# Mutating a minibinder against a DUF2147 domain-containing protein

The target is a DUF2147 domain-containing protein from Candidatus Yanofskybacteria.

Target sequence: MKKEYFLKCWVGPGMFPDERSICFKDKDGNDISGFVWAGAVDEENGLVRVDICNETLDVFLVTNGGWELFMSRRVWVPKDAIVIKNKEK

Starting binder sequence: NRFLEALRNVLDNNEPEYIFSLMERYMRYLQEEVRGSPGTRSEISKASEIESMSDYVSDEYQNGNMSLAEFKEEALDVIIAMRELVRELQQQ

Here is the predicted structure of the unmutated complex.
């Protein structure tokens, strides 16, 4: 079974129907925001799919293809901001 | 407007490199919409003006002739103009 990682975030409208804005806090409490593909977002639950790039005891380094491809942005977030889902049904 | 608020948050909370990429991606989308739609001469002219402004804003900031705050305000205006024109084209 593959694990999927989701980041808790505020979700808002994007420029196009297949796009959403997101906003979340990094490990230091700074606001991080961007536009991501709508298919990566669970708008009802306020989650965005992320990849885990690295981790320490207290934090994950996360990315999403929408913001990494153009700006090499990887963000450290608290581990309690991540929701892990273990099974695709 | 909820989009304007979201856009302002994105521009305020990101590096200039992300803003350049965003404008470039949205400009390419606009160009594809113009090519794929029977736009009026007015809409074709608007798209060209927006492209020129996008290039101008990016160039002036990179050349040191525009502050970061000014760049963000100009980028916001350009992106809104792109969105409005795309929505207008899609209504045809």
């Amino acid at each position: 079974m593959k694990k999927e990682y989701f980041l808790k975030c505020w979700v808002g409208p994007g420029m196009f129907p297949d796009e959403r804005s997101i906003c979340f806090k990094d490990k230091d409490g700074n606001d991080i925001s961007g536009f991501v593909w709508a298919g990566a977002v669970d708008e009802e639950n306020g989650l965005v799919r992320v990849d885990i790039c690295n981790e320490t005891l207290d934090v994950f380094l996360v990315t999403n293809g929408g913001w990494e491809l153009f700006m090499s942005r990887r963000v450290w977030v608290p581990k309690d901001a991540i929701v892990i889902k273990n099974k695709e049904k | 407007n909820r989009f304007l608020e979201a856009l302002r948050n994105v521009l305020d909370n990101n590096e200039p490199e992300y803003i350049f990429s965003l404008m470039e991606r949205y400009m390419r989308y606009l160009q594809e919409e113009v090519r794929g739609s029977p736009g009026t001469r007015s809409e074709i002219s608007k798209a060209s003006e927006i492209e020129s402004m996008s290039d101008y804003v990016s160039d002036e900031y990179q050349n040191g002739n525009m502050s970061l705050a000014e760049f963000k305000e100009e980028a916001l205006d350009v992106i809104i103009a792109m969105r409005e024109l795309v929505r207008e084209l899609q209504q045809q």

Every structure and outcome here comes from computer prediction, and none has been measured in a laboratory.

## Step 1: S21Y

S21Y is predicted to be neutral. Position 21, in the binder's second helix, makes no lasting contact with the target as either serine or tyrosine. The added ring apparently finds nothing to hold, and the starting design remains the current lead.

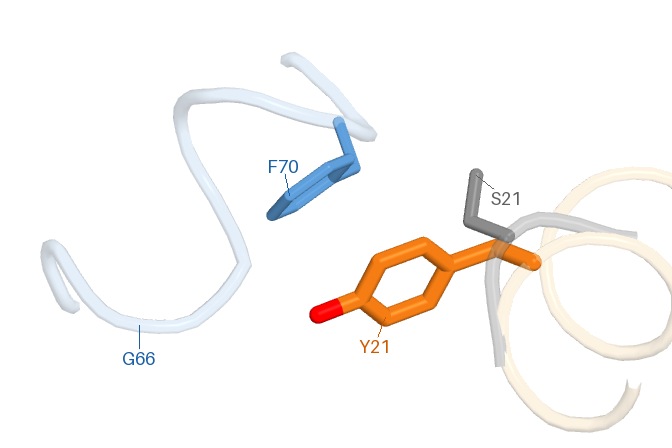
S21Y near target Gly66 and Phe70, with the old side chain in gray, the new one in orange and target residues in blue. Dashes in these pictures mark polar contacts in a single prediction; the text goes by what most predictions agree on, which may be fewer bonds.

## Step 2: S21A and R83L

With S21A and R83L, the design ranks worse, and both are dropped. Binder Ser21 has no stable contact to lose, but Arg83, in helix 4, lies against target Met15 and hydrogen-bonds to its backbone. Leucine's side chain cannot make that bond. This makes R83L the likelier cause, although the variant has no reliable pose to inspect.

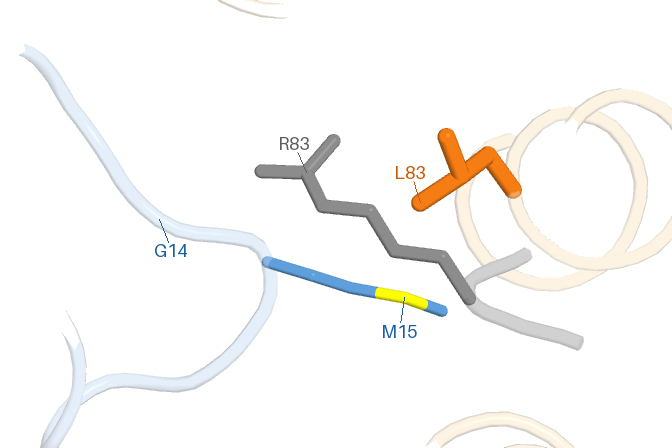
R83L beside target Gly14 and Met15.

## Step 3: N9R and S37R

N9R with S37R gives a better predicted binder, which becomes the current lead. In helix 1, binder Asn9 makes only a backbone hydrogen bond with target Ser33. Arginine keeps it and also packs against target Trp10, Cys23 and Ser33, as its long, partly nonpolar side chain allows. Loop position 37 has no steady contact before or after, so Arg9 is the more plausible contributor, though it is not tested alone.

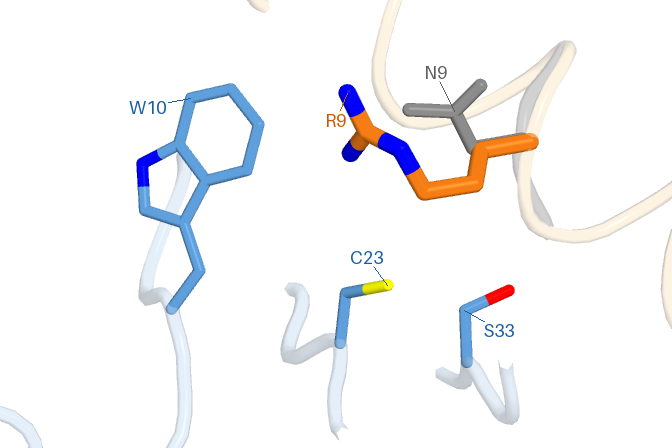
N9R with target Trp10, Cys23 and Ser33.

## Step 4: N14D

N14D is expected to hurt and is not kept. Binder Asn14, in the loop after helix 1, hydrogen-bonds to the backbone of target Ser33. Aspartate is similar in shape but negatively charged and lacks the amide hydrogen-bond donor. Losing that donor may explain the result, but the variant's placement is uncertain.

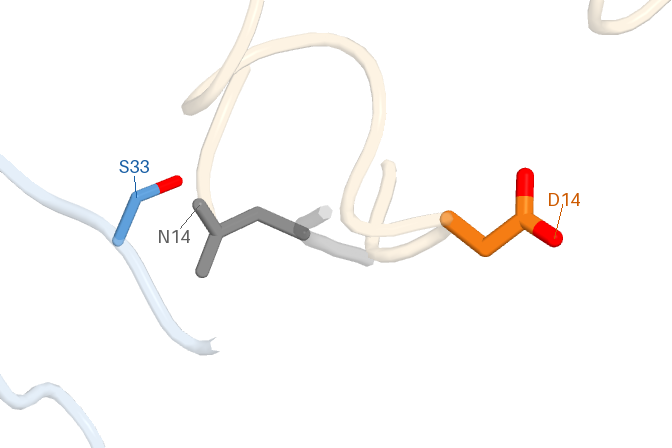
N14D, laid onto the earlier design's pose, beside target Ser33.

## Step 5: L22M

L22M ranks about level with the current lead, which stays. Leucine and methionine at this helix 2 position both rest against target Phe35. One medium-sized hydrophobic side chain seems to cover the ring about as well as the other.

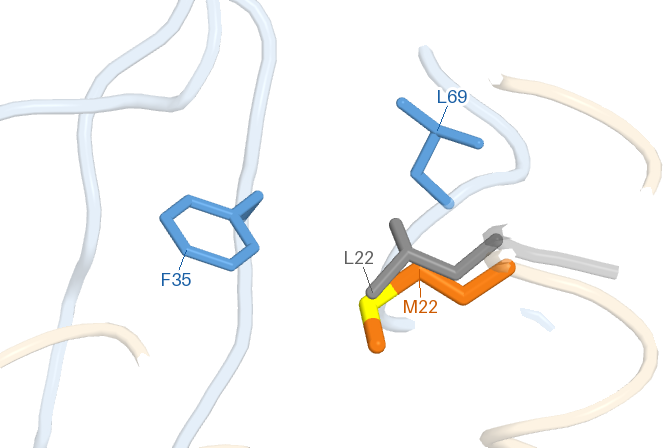
L22M with target Phe35 and Leu69.

## Step 6: F3N and L7Q

F3N and L7Q together make a far poorer predicted binder and are discarded. In helix 1, binder Phe3 covers target Pro13, Gly14, Met15 and Phe35, while Leu7 also meets Phe35. The variant cannot be placed with confidence. Polar amides probably suit this largely nonpolar patch badly, though the pair does not show which mutation costs more.

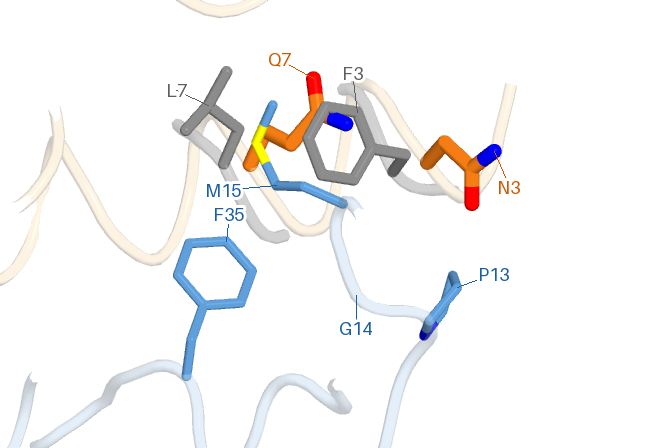
F3N and L7Q with target Pro13, Gly14, Met15 and Phe35.

## Step 7: R2Y, R9E, V10G and M82R

The combination of R2Y, R9E, V10G and M82R ranks far worse, so the current lead is unchanged. In that lead, Arg2 lies on target Pro13, Arg9 reaches Trp10, Cys23 and Ser33, Val10 covers Ser33 through Phe35, and Met82 grazes Met15. The mutations reverse a charge, remove a packing side chain and put a charge beside a hydrophobic residue. Any could matter, and no dependable pose emerges to help distinguish them.

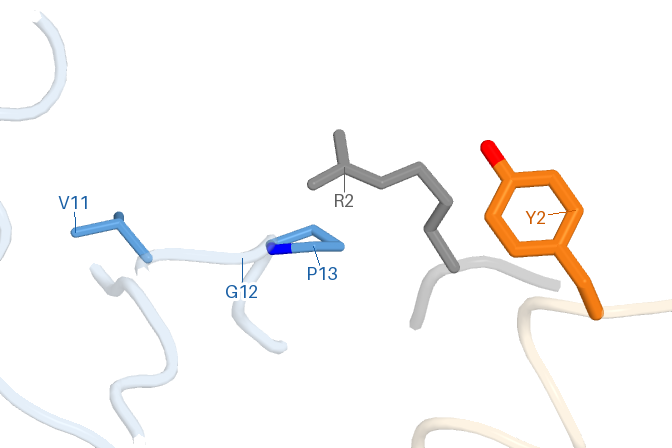
R2Y, laid onto the earlier design's pose, with target Val11, Gly12 and Pro13.

## Step 8: R2Y and L7K

R2Y with L7K is predicted to be strongly deleterious, and neither is retained. Binder Arg2 and Leu7 contact target Pro13 and Phe35, respectively, while the variant's contacts are uncertain. A charged lysine may be costly where leucine meets a nonpolar surface, which would fit the result with glutamine in step 6. However, R2Y also appears in step 7 and could share the blame.

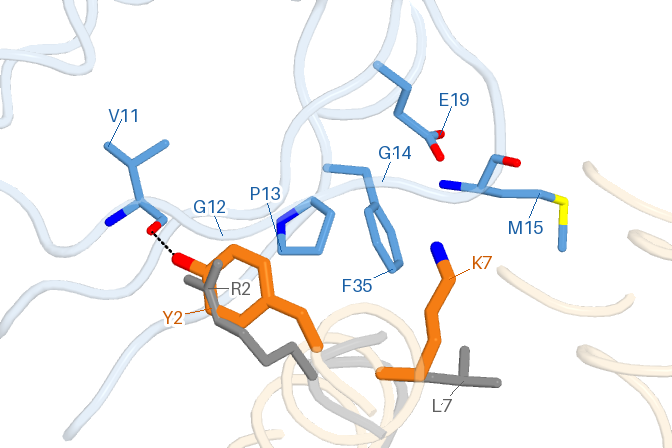
R2Y and L7K with target residues including Pro13, Met15, Glu19 and Phe35.

## Step 9: R9T and L22F

The design carrying R9T and L22F ranks worse and is set aside. Threonine is probably too short to reproduce binder Arg9's packing on target Trp10 and Cys23. At binder position 22, phenylalanine is bulkier and more rigid than the leucine or methionine that fits against target Phe35. Without a trustworthy pose, both explanations remain guesses.

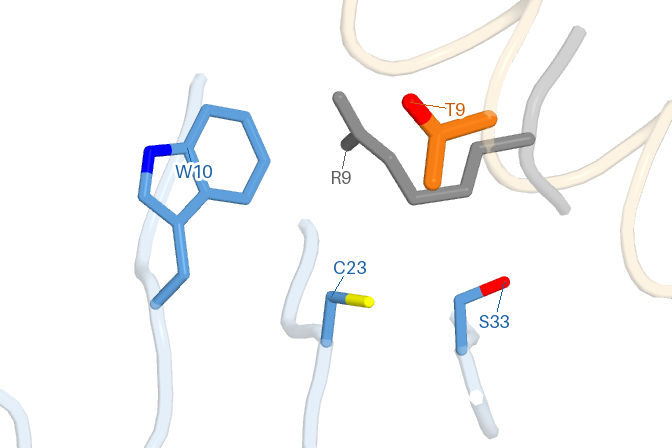
R9T with target Trp10, Cys23 and Ser33.

## Step 10: A6R, R9S, S21V and Y26L

A6R, R9S, S21V and Y26L are together expected to hurt badly, and none goes forward. Binder Ala6 only brushes target Pro13 and Ser21, and the binder's own Ser21 has no steady partner. Shortening Arg9 threatens its packing around target Trp10. Binder Tyr26 contacts target Met15, Phe16 and Glu19, with a hydrogen bond to Glu19 that leucine cannot make. The complex is too uncertain to single out a cause.

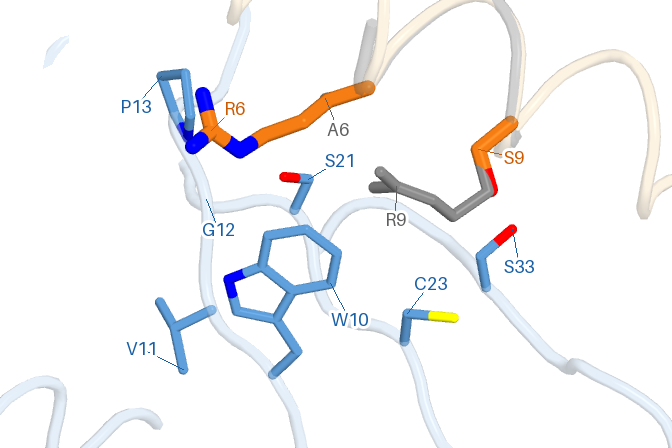
A6R and R9S, laid onto the earlier design's pose, with target residues including Trp10, Pro13, Ser21 and Ser33.

## Step 11: A6T and V86I

A6T plus V86I yields a poorer predicted binder, so the current lead stands. Threonine adds a branch close to the backbone where binder Ala6 skims target Pro13 and Ser21. Isoleucine enlarges Val86, which sits on target Phe16 from helix 4. Either could disturb the fit, but no convincing pose is available to check.

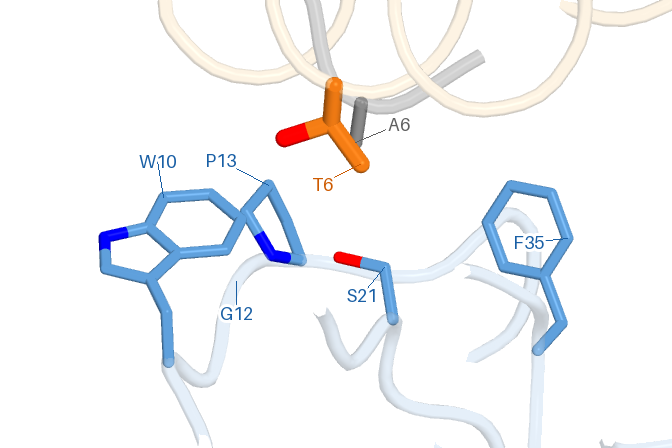
A6T with target Trp10, Gly12, Pro13, Ser21 and Phe35.

## Step 12: A6L

A6L alone ranks far worse and is rejected. The variant has no well-defined placement on the target. Since binder Ala6 has only slight contact with target Pro13 and Ser21, a lost interaction seems an unlikely cause. More plausibly, a bulky, branched side chain does not fit here.

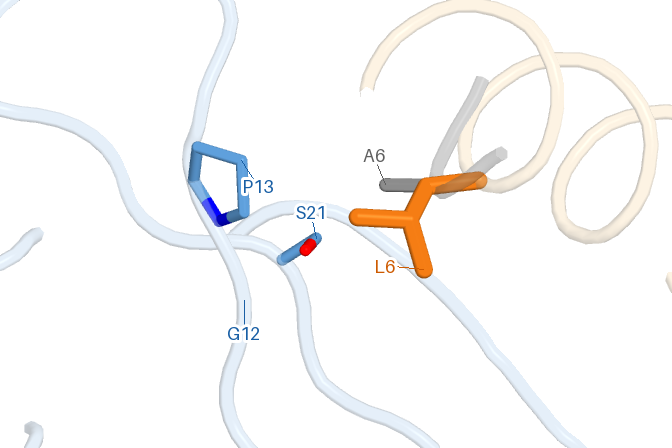
A6L with target Gly12, Pro13 and Ser21.

## Step 13: Y29K

Y29K is expected to make little difference and is not adopted. In helix 2, binder Tyr29 packs against target Phe16. Lysine keeps that contact and adds a salt bridge to target Asp18. The bridge may merely offset the loss of the aromatic ring, a reminder that an extra contact need not improve a design.

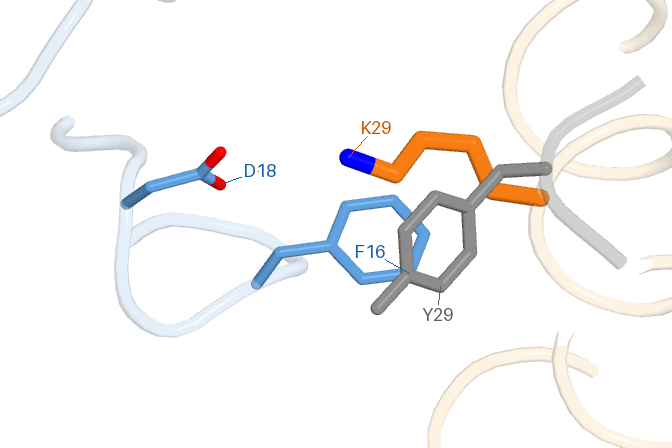
Y29K with target Phe16 and Asp18.

## Step 14: A6Q

A6Q is predicted to be neutral, leaving the current lead in place. Glutamine packs against target Ser21, which alanine only grazes, but binder Arg9 loses its contact with target Trp10 and its backbone hydrogen bond with Ser33. Size alone therefore cannot explain position 6. A flexible, polar side chain may find room where leucine cannot, at some expense to its neighbor.

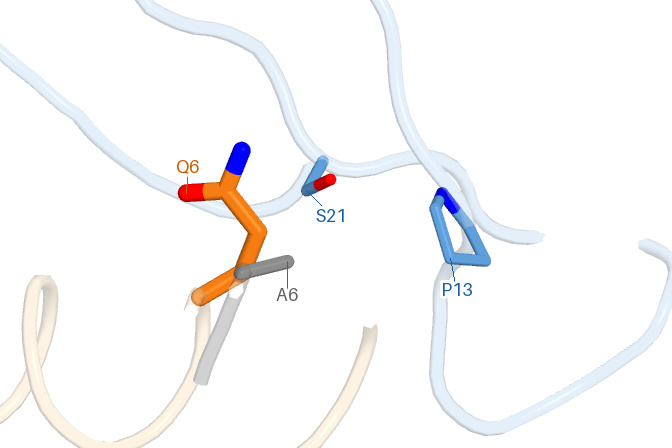
A6Q with target Pro13 and Ser21.

## Step 15: I79M

I79M is predicted to be beneficial and becomes the current lead. In helix 4, binder Ile79 hardly reaches target Met15, whereas the longer, unbranched methionine packs against it. Elsewhere, binder Tyr26 gains contact with target Phe35, Phe3 loses it, and Arg9 lets go of target Ser33. Better coverage of Met15 probably outweighs those losses.

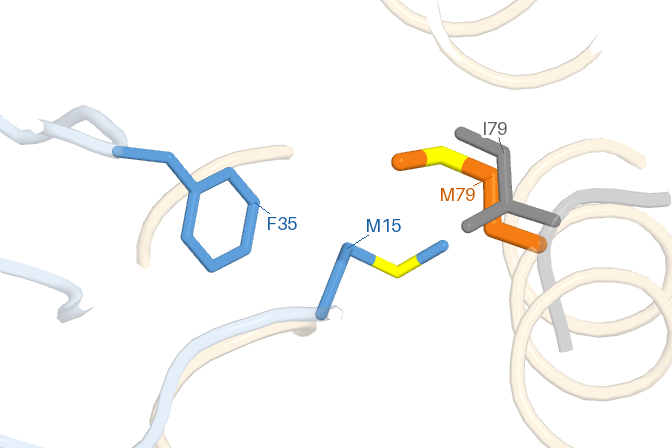
I79M with target Met15 and Phe35.

## Step 16: Y29R

Y29R ranks better and takes over as the current lead. Arginine preserves tyrosine's contact with target Phe16 and adds a salt bridge to Asp18. Binder Phe3 regains target Phe35, Glu33 meets Phe16 and Met82 packs on Met15, although Arg83 loses its hydrogen bond to the Met15 backbone.

Lysine makes the same salt bridge without a gain, so charge alone is an unlikely explanation. Arginine's flat guanidinium group may suit the neighboring ring better, but this design also carries I79M, which the lysine variant lacks.

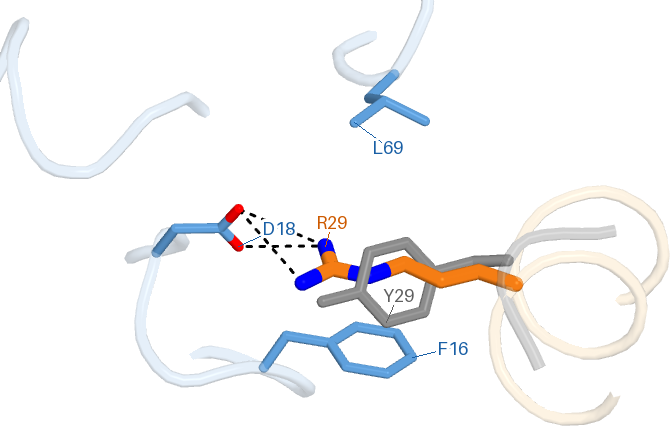
Y29R with target Phe16, Asp18 and Leu69.

## Step 17: Y26I and S45R

Y26I and S45R produce a better predicted binder, and both enter the current lead. Binder Ile26 retains packing on target Met15 and Phe16 but gives up tyrosine's contacts with Phe35 and Glu19, including the hydrogen bond. Position 45, in helix 3, has no steady target contact in either form. Binder Phe3, Val10 and Asn14 also lose contacts with target Phe35, Gly34 and Arg73, respectively.

These losses do not explain the improvement, and neither mutation can take sole credit. They do suggest that Tyr26's hydrogen bond is dispensable in this background.

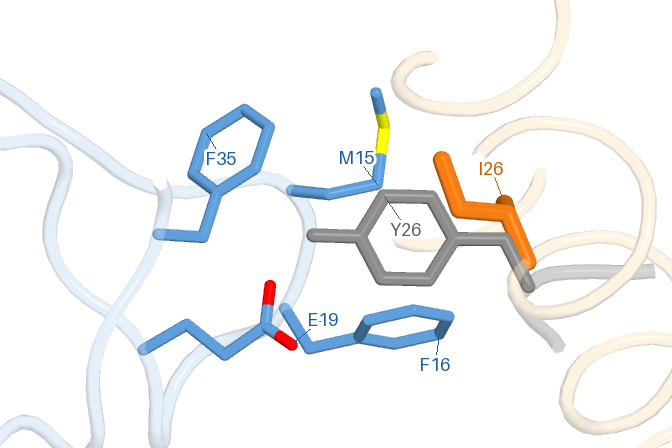
Y26I with target Met15, Phe16, Glu19 and Phe35.

## Step 18: M82A and V86F

M82A with V86F is expected to hurt, and the pair is left behind. Binder position 82 only skims target Met15, before and after. Phe86 keeps valine's contact with target Phe16 and reaches Pro17, while binder Gln90 loses Pro17. Binder Val10, Asn14 and Arg25 gain contacts with target Gly34, Arg73 and Leu69, respectively, so the contacts offer no clear explanation. Both enlargements of Val86 rank worse, but each comes with a second mutation.

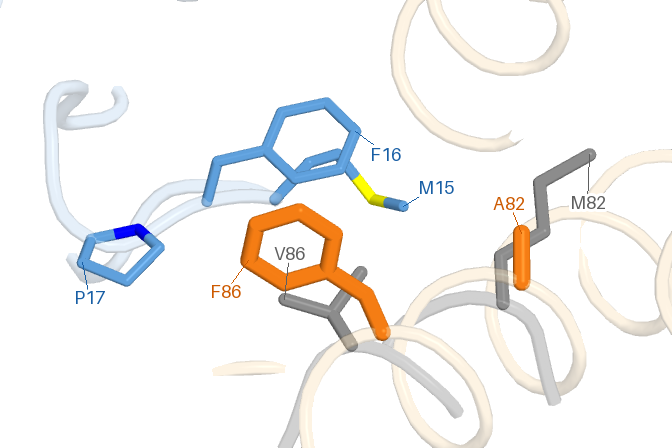
V86F and M82A with target Met15, Phe16 and Pro17.

## Step 19: A6G, V10I, Y18D and R83K

A6G, V10I, Y18D and R83K are jointly predicted to be beneficial, and all are kept. Binder Ile10 spans target Ser33, Gly34 and Phe35, where valine by now reaches only Phe35. Lys83 keeps arginine's packing on target Met15 and hydrogen bond to the Gly14 backbone, and adds a bond to the Met15 backbone. Gly6 only brushes target Trp10 and Ser21, giving up alanine's packing on Trp10, and Asp18 in the binder loses tyrosine's contact with target Phe70.

Binder Arg2 and Met82 also gain packing on target Gly12 and Met15, respectively. The smaller residue 6 and larger residue 10 may let helix 1 settle more snugly, but no mutation's contribution is isolated.

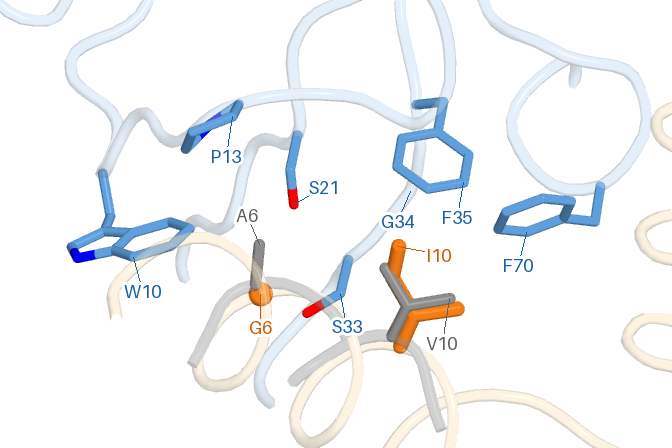
V10I and A6G with target residues including Trp10, Ser21, Ser33, Gly34 and Phe35.

## The resulting design

The design from step 19 is the best overall, ranking far better than the start with a confidently predicted interface. It carries A6G, N9R, V10I, Y18D, Y26I, Y29R, S37R, S45R, I79M and R83K.

Final binder sequence: NRFLEGLRRILDNNEPEDIFSLMERIMRRLQEEVRGRPGTRSEIRKASEIESMSDYVSDEYQNGNMSLAEFKEEALDVMIAMKELVRELQQQ

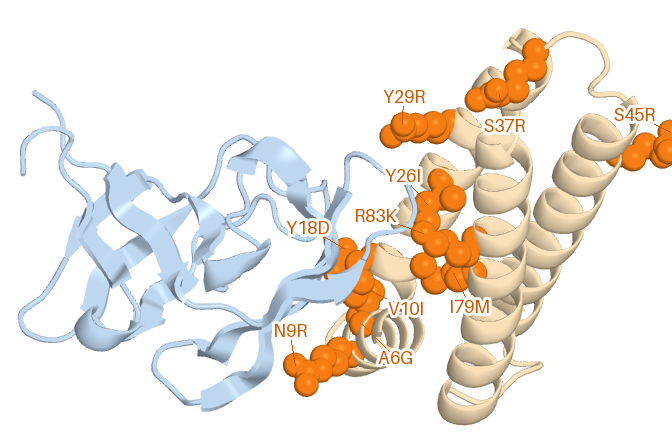
The whole final complex, with the target in pale blue, the binder in pale orange and side chains that differ from the start as orange spheres.

## What this target wants from a binder

The predictions favor hydrophobic coverage of the target's Pro13–Phe16 stretch and of Phe35. Binder Phe3 covers Pro13 through Met15, Ile26, Met79 and Met82 gather around Met15, and Ile26, Leu30 and Val86 meet Phe16. Ile10 and Leu22 cover Phe35, with methionine tolerated at position 22. Of these choices, Met79 has the clearest support as an individual gain.

Around that patch, the models favor long, positive side chains. Binder Arg29 packs on target Phe16 while pairing with Asp18, Arg25 pairs with Glu19 and Glu68, and Arg2 and Arg9 lie against Trp10. Hydrogen bonds complete the interface, from binder Asn13 and Asn14 to target Ser33, and from Lys83 to the Gly14 and Met15 backbone.

The clearest predicted liabilities are leucine at binder position 6, where glycine or alanine is the safer choice, and aspartate at position 14. With less certainty, because the mutations come in groups, the predictions also disfavor polar replacements for Phe3 and Leu7, tyrosine at position 2, shorter side chains at 9, larger ones at 86 and a purely hydrophobic one at 83.